# A nanobody against a Burkholderiaceae Rieske domain

The starting design is a nanobody that sits across strands and loops of a Rieske domain-containing protein from Burkholderiaceae. Every structure here is a model, and every gain, loss or neutral effect is a computational estimate rather than a measurement.

Target sequence: MSDIKCTDNVKSWARVDGLSSSATAFPAVAKIGDLRVVILDTGNGLRGVELACPHMKAPMSNGIMMGQGTMVRCPKHNFIFRLSDGKGVNCVGLNLKVYEVRRDGDGVEVLV

Starting nanobody: EVQLVESGGGLVQPGGSLRLSCAASGRTSSIYFMGWFRQAPGQEREFVALINWSSGSPDYSDSAKGRFTISRDNAKNTVYLQMNSLKPEDTGVYFCAAILRDPDLTMYWGQGTQVTVSS

Backbone model:
């Protein structure tokens, strides 16, 4: 049967130590336990992506915002990913992990 | 399906200019972005420029900024790349690309047009 582990993980907002929603220059690398998330300012809010590009683990802290904040490009291999769901645009089958991010007071939180 | 036909490539001396055109046909109503990539022999296909089809807002690679201008004519389903101050490192095959507004962000490529910058 296809029962399903989809109910075993409840996401929660995690505050990112050392980041300030007013003082931090984005992109910034957020550390949440062992997780590393690059936080991007898209112009329409904050968005998170995993640090390691799914192809060759190139750091997405060097990623280049495109499409008026809708996509990010890895400069090493020119793979383009949609920020809404991480789907590869010119690299079918590759997906970049993405995270919801919010400002909360002077803090920054990532939904994990 | 979308078909893309490039034109305007050629041989030009360093410092010269070329204007590339790419006409789209077929199911063009869903075009989200159009743009240009280039490939020199032995190199990966490199991003050059992209334009949001509805707003006209462009994105450029570092190598293109200040020298190349992307533009579009929605009525003709055509994207243009004005290339000025051309350098030998701009040599390559220039491919037109279209990205559709669909769940898969389907991407179509043209056949390419050769640009050669040589003295």
């Amino acid at each position: 049967m296809s029962d399903i582990k989809c109910t075993d993980n409840v996401k929660s907002w995690a505050r990112v130590d050392g980041l300030s929603s007013s003082a931090t220059a984005f992109p910034a690398v957020a550390k949440i336990g062992d997780l590393r998330v690059v936080i991007l300012d898209t112009g329409n809010g904050l968005r998170g992506v995993e640090l390691a590009c799914p192809h060759m683990k190139a750091p997405m802290s060097n990623g280049i915002m495109m499409g008026q904040g809708t996509m990010v490009r890895c400069p090493k291999h020119n793979f383009i990913f949609r920020l809404s769901d991480g789907k590869g645009v010119n690299c079918v089958g590759l997906n970049l992990k993405v995270y919801e991010v919010r400002r909360d007071g002077d803090g920054v939180e990532v939904l994990v | 399906e979308v078909q893309l036909v490039e034109s305007g490539g050629g041989l030009v001396q360093p410092g010269g200019s070329l204007r590339l055109s790419c006409a789209a046909s077929g199911r063009t109503s869903s075009i989200y972005f159009m743009g240009w990539f280039r490939q020199a022999p032995g190199q990966e296909r490199e991003f050059v420029a992209l334009i949001n089809w509805s707003s006209g807002s462009p994105d450029y690679s570092d190598s293109a900024k200040g020298r190349f201008t992307i533009s579009r004519d929605n009525a003709k389903n055509t994207v243009y790349l004005q290339m000025n101050s051309l350098k030998p490192e701009d040599t390559g095959v220039y491919f037109c690309a279209a990205i559709l507004r669909d769940p898969d962000l389907t991407m179509y490529w043209g056949q390419g047009t050769q640009v050669t910058v040589s003295s």

Numbering is sequential along each chain, with no antibody scheme. On one side of the interface, the nanobody's Phe33, Phe47, Leu50, Asn52, Ser57 and Asp59 gather around the target's Met66, Gly67, Gln68, Met71 and Arg73. On the other, CDR3 lies against the target's Arg82, Lys87, Val89 and Asn90. All swaps are in the nanobody, and each mutant is built on and compared with the working design, the best so far.

## 1. L105G

Leu105 in CDR3 rests against the target's Arg82 and Val89. Removing its side chain is predicted to diminish binding. The mutant has no reliable pose, which suggests that the leucine helps seat the loop in this design.

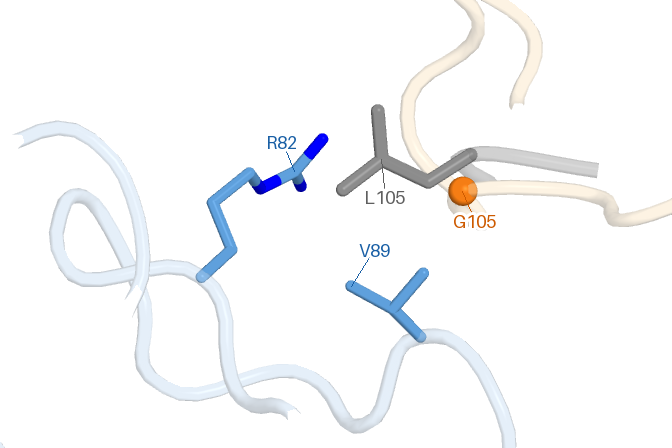
L105G overlaid on the earlier pose beside target Arg82 and Val89, with the old side chain gray, the new residue orange and the target blue. Only one of the repeated predictions is pictured each time, with dashes for its possible hydrogen bonds; some don't hold up in repeat predictions, and the text doesn't count them.

## 2. S57T+D59S+L105F

In CDR2, Ser57 touches the target's Gln68 with a backbone hydrogen bond, while Asp59 lies against Met66 and hydrogen-bonds to the Gly67 backbone. Leu105 covers target Arg82 and Val89. The combination is computed to be unfavorable. It cannot be placed with confidence, and no single swap can be blamed.

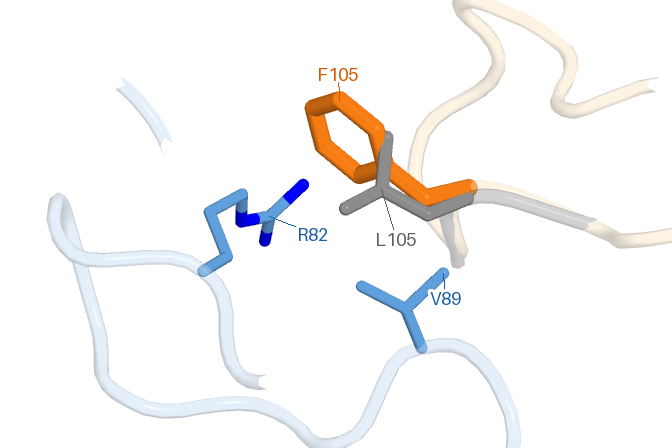
L105F overlaid on the earlier pose, with target Arg82 and Val89.

## 3. Y32H

Tyr32 in CDR1 only grazes the target's Thr70. Histidine here is predicted to boost binding, and it joins the working design. His32 makes no lasting contact, but in CDR3, Asp102 gains a backbone hydrogen bond to target Arg82, and Leu105 now reaches Lys87. The benefit may therefore be indirect.

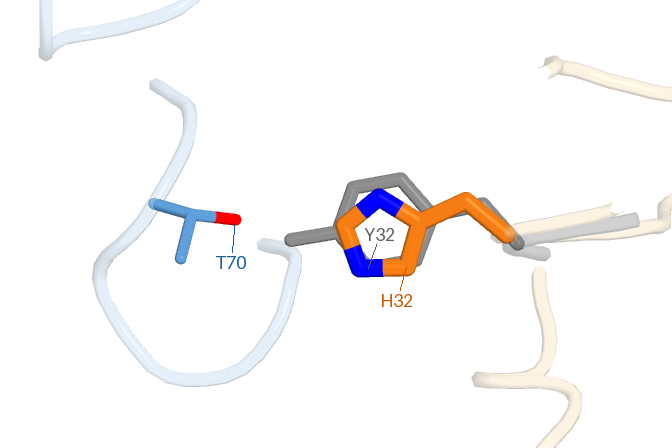
Y32H near target Thr70.

## 4. F33D

Phe33 in CDR1 lays its ring on the target's Gly67 and Met71. Aspartate is predicted to diminish binding sharply, and no dependable pose emerges. A glycine and a methionine offer a surface suited to a flat, nonpolar ring, and probably little to compensate a buried charge.

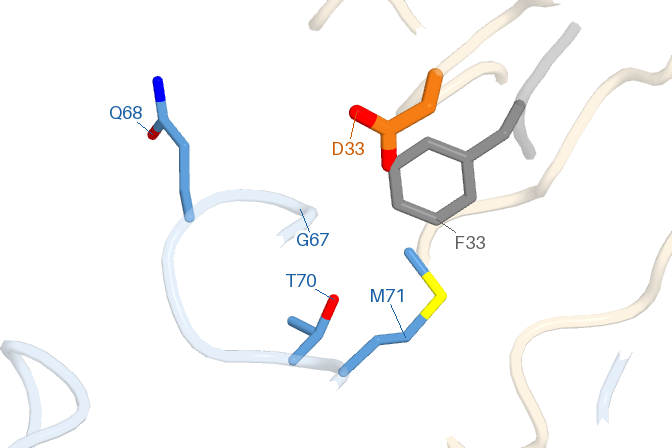
F33D with target Gly67, Gln68, Thr70 and Met71.

## 5. S29F+F33L+L105G

Ser29 in CDR1 has no persistent contact. Phe33 covers target Gly67 and Met71, and Leu105 touches Arg82, Lys87 and Val89. Together the swaps are computed to be strongly unfavorable, leaving the pose uncertain. L105G was already costly alone, so this does not tell us whether leucine could serve at 33.

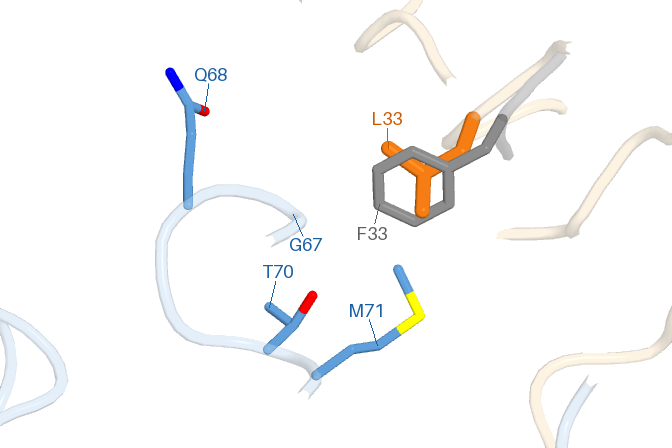
F33L with target Gly67, Gln68, Thr70 and Met71.

## 6. F33R+D59S+L105S

These swaps replace Phe33 over target Gly67 and Met71, Asp59 against Met66 and Gly67, and Leu105 against Arg82, Lys87 and Val89. The mutant is predicted to diminish binding greatly and finds no convincing placement. Both sides of the interface give up hydrophobic side chains, a plausible cause, though the effects cannot be separated.

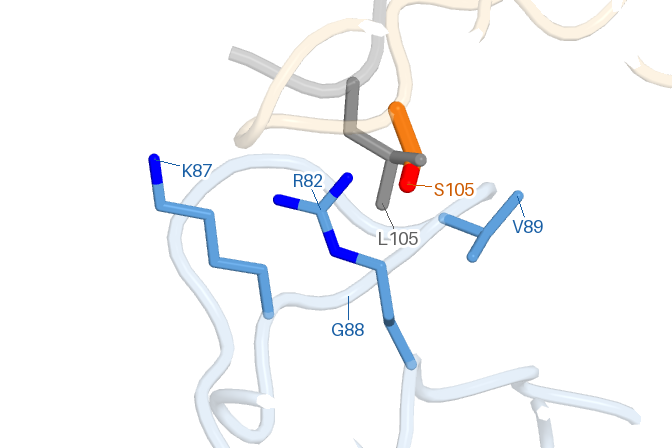
L105S overlaid on the earlier pose, with target Arg82, Lys87, Gly88 and Val89.

## 7. F33W

Tryptophan puts a larger ring system where Phe33 meets the target's Gly67 and Met71. This is computed to be highly unfavorable, with no trustworthy pose. Aromatic character alone seems insufficient, and the indole may be too big for the space.

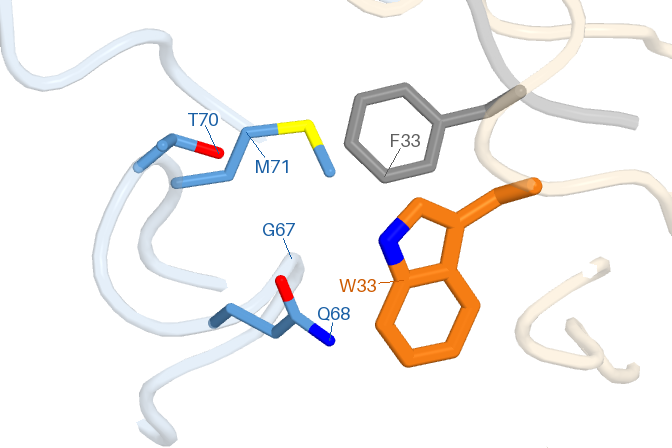
F33W with target Gly67, Gln68, Thr70 and Met71.

## 8. S57R+I99L+L105F

Ser57 lies against the target's Gln68. In CDR3, Ile99 touches target Val89, and Leu105 touches Arg82, Lys87 and Val89. Predicted binding is essentially unchanged, so the working design stays.

Each new side chain keeps its predecessor's partners. The nanobody's Asp102 gains a salt bridge to Arg82, but Asp102 and Pro103 lose their backbone hydrogen bonds to it, and Met107 leaves target Asn90. The gains and losses may cancel.

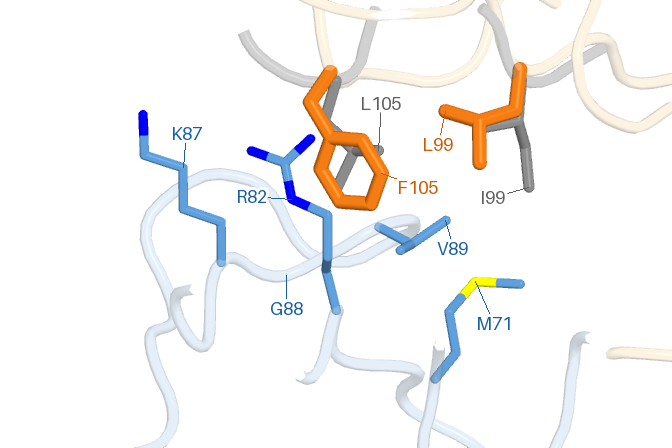
L105F and I99L with target Met71, Arg82, Lys87, Gly88 and Val89.

## 9. F33Y

Tyrosine adds a hydroxyl to the ring that sits on target Gly67 and Met71. A large loss of binding is predicted, and the pose becomes unreliable. The site appears sensitive even to a small polar addition.

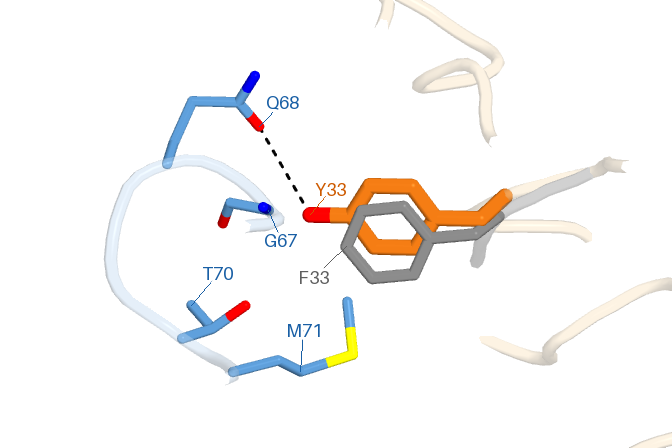
F33Y with target Gly67, Gln68, Thr70 and Met71.

## 10. L105A

Alanine trims Leu105, which contacts the target's Arg82, Lys87 and Val89, to a methyl group. The swap is computed to be very unfavorable and yields no settled pose. As with glycine, the inference is that this version of CDR3 needs a sizeable side chain at 105.

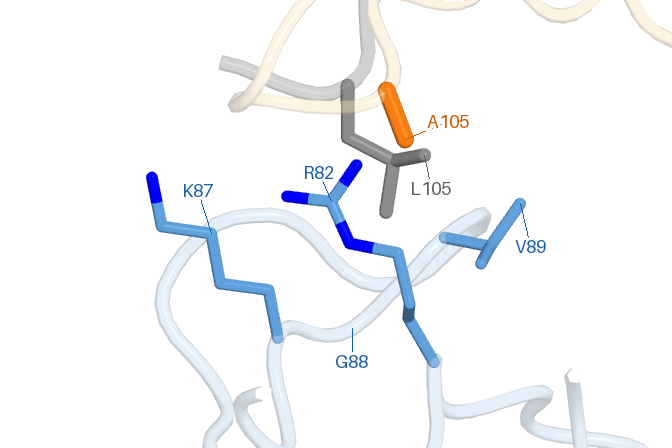
L105A overlaid on the earlier pose, with target Arg82, Lys87, Gly88 and Val89.

## 11. S57I+I99L+D104G

Ser57 touches the target's Gln68, Ile99 touches Val89, and Asp104 in CDR3 forms a salt bridge with Lys87. The trio is predicted to boost binding and becomes the working design.

Ile57 and Leu99 keep the same partners, while Gly104 only brushes Arg82 and Lys87. The salt bridge is gone, along with the backbone hydrogen bonds from Asp102 and Pro103 to Arg82 and the contact of Leu105 with Lys87. These losses don't explain a gain. Glycine may let the loop settle differently, but no swap can take the credit alone.

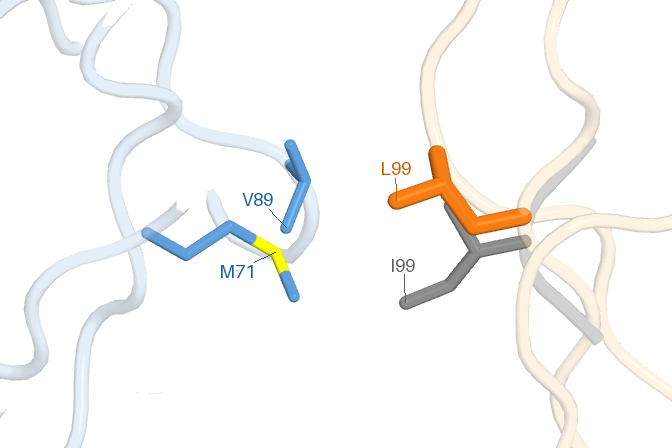
I99L with target Met71 and Val89.

## 12. H32Q

His32 has no steady partner on the target. Glutamine is computed to be neutral, and histidine is kept. Gln32 also stays out of contact, consistent with a position that needs no histidine-specific interaction.

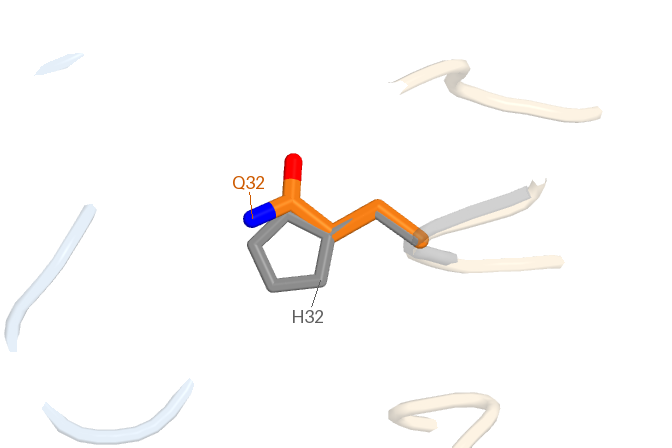
H32Q, with no target residue close enough to draw.

## 13. F33Y

Phe33 still covers target Gly67 and Met71, and tyrosine now replaces it alongside the revised CDR2 and CDR3. The swap is predicted to diminish binding. This time there is a pose: Tyr33 keeps the packing and hydrogen-bonds to Thr70 and the Gly67 backbone. Those bonds may not repay the cost of taking the hydroxyl out of water.

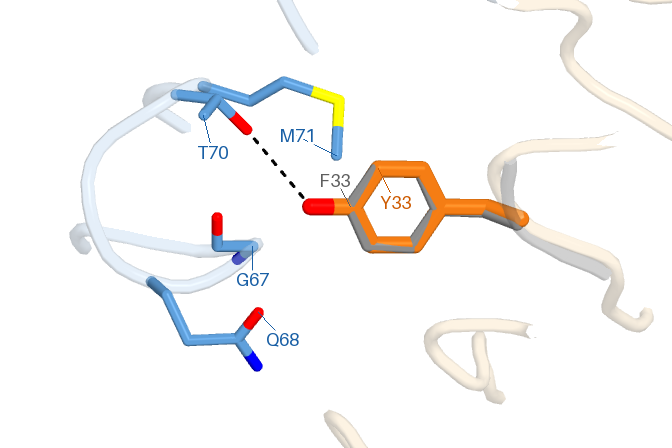
F33Y in the revised design, with target Gly67, Gln68, Thr70 and Met71.

## 14. L105G

Leu105, now next to Gly104, contacts the target through a backbone hydrogen bond to Arg82. Glycine is computed to be favorable here and is carried forward. Gly105 keeps that bond, which needs no side chain.

The same swap was unfavorable in the starting design, where the leucine side chain lay on the target. It has since lost that packing, which probably explains why it can go, though not why removing it helps.

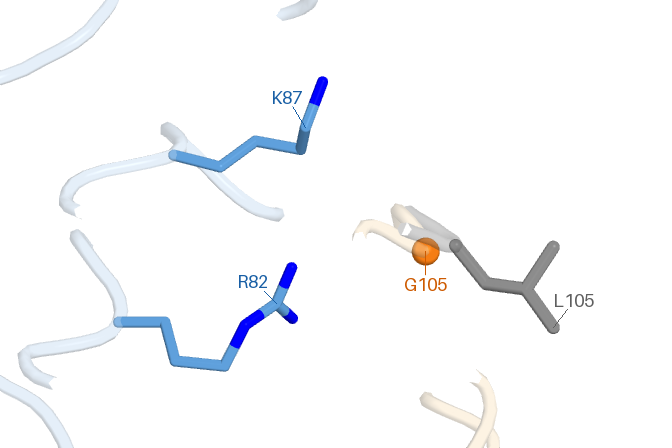
L105G with target Arg82 and Lys87.

## 15. L99I

Leu99 rests on the target's Val89. Restoring the original isoleucine is predicted to diminish binding severely. Ile99 touches Met71 instead. The nanobody's Thr106 loses target Lys87 and Val89, and Met107 loses its backbone-to-backbone hydrogen bond with Val89.

New contacts, from nanobody Glu44 to target Phe79 and from the Gly104 backbone to Arg82, do not compensate. Isoleucine branches closer to the backbone than leucine, and that shape seems to unseat this version of CDR3.

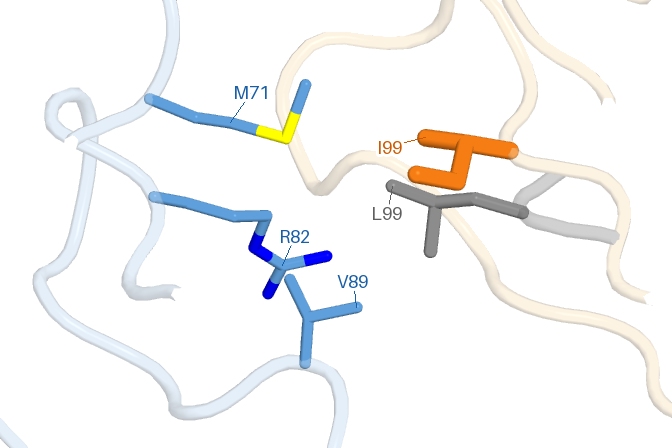
L99I with target Met71, Arg82 and Val89.

## 16. F33H+I57S+G104Q

Phe33 sits on target Gly67 and Met71, Ile57 meets Gln68, and Gly104 skims Arg82, Asp85 and Lys87. This set is computed to be strongly unfavorable, and its pose is unresolved. Earlier results make the loss of Phe33 a suspect, but the other swaps may contribute.

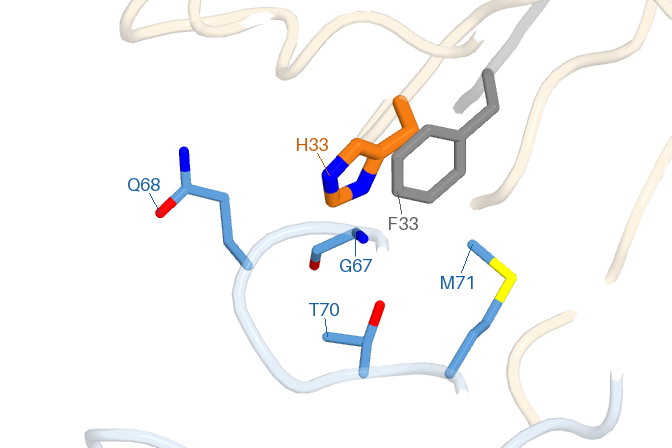
F33H with target Gly67, Gln68, Thr70 and Met71.

## 17. D59I

Asp59 lies against the target's Met66 and hydrogen-bonds to the backbone of Gly67. Isoleucine is predicted to diminish binding substantially, with no reliable pose. It might suit the methionine, but its side chain cannot form the hydrogen bond, which probably helps anchor CDR2.

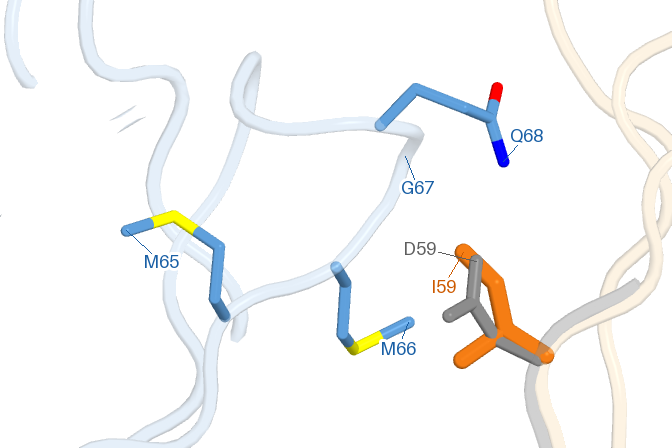
D59I overlaid on the earlier pose, with target Met65, Met66, Gly67 and Gln68.

## 18. G105E

Gly105 holds the target's Arg82 by a backbone hydrogen bond. Glutamate makes little difference to computed binding, so glycine stays. Glu105 keeps the bond and gains no salt bridge, despite the nearby arginine. The position now seems to work mainly through its backbone, without requiring glycine's flexibility.

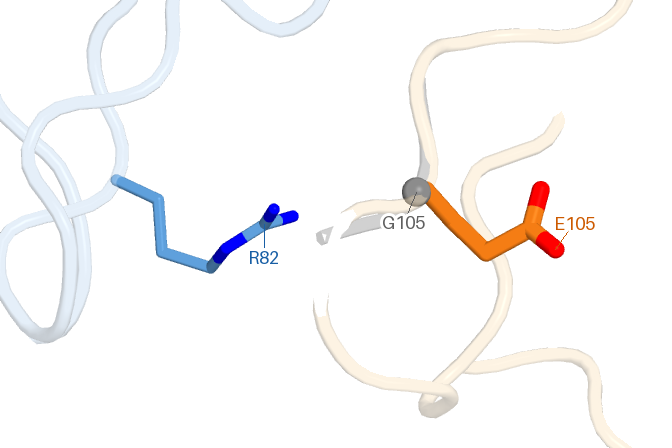
G105E with target Arg82.

## 19. I57V

Ile57 leans on the target's Gln68, and valine is shorter by a carbon. The predicted effect is neutral, and isoleucine is retained. Val57 makes the same contact, so the extra carbon appears to add little.

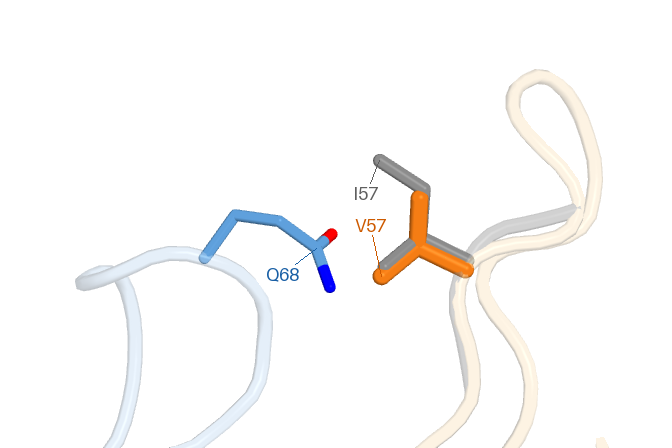
I57V with target Gln68.

## The resulting design

The best design carries Y32H+S57I+I99L+D104G+L105G. It is predicted to bind far better than the start, with a confidently modelled interface.

Final nanobody: EVQLVESGGGLVQPGGSLRLSCAASGRTSSIHFMGWFRQAPGQEREFVALINWSSGIPDYSDSAKGRFTISRDNAKNTVYLQMNSLKPEDTGVYFCAALLRDPGGTMYWGQGTQVTVSS

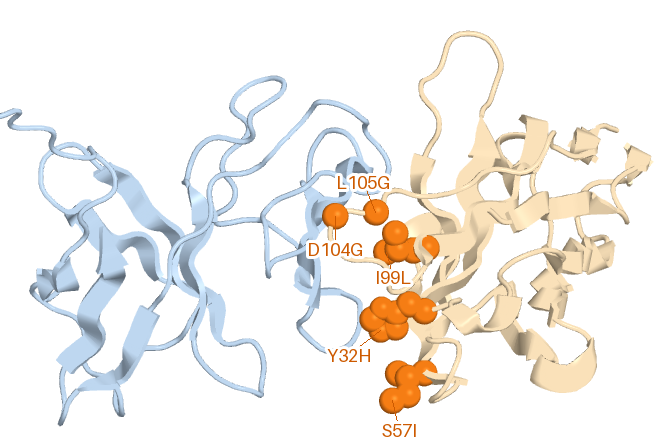
The whole final complex, with the target pale blue, the nanobody pale orange and the side chains that differ from the start as orange spheres.

## What this target wants

Around the target's Met66 to Met71, the predictions favor phenylalanine at nanobody position 33 and aspartate at 59, hydrogen-bonded to the Gly67 backbone. Phe47 and Leu50 cover Met66, and Asn52 hydrogen-bonds to Gln68. Isoleucine or valine serves at 57, and histidine or glutamine at 32.

Around the target's Arg82 to Asn90, they favor leucine at 99 against Val89, with Thr106 on Lys87 and Val89 and the Met107 backbone paired with Val89. With glycine at 104, position 105 offers its backbone to Arg82 and accepts glycine or glutamate. Framework Phe37, Phe47 and Trp109 add packing across target Ile80 and Asn90, though they were never varied.

The predictions argue against a charged, larger or hydroxylated replacement for Phe33, and against isoleucine at 59 or, in the final loop, at 99. They also argue against shrinking Leu105 while its side chain still lies on the target, so each CDR3 swap is best judged together with its neighbors.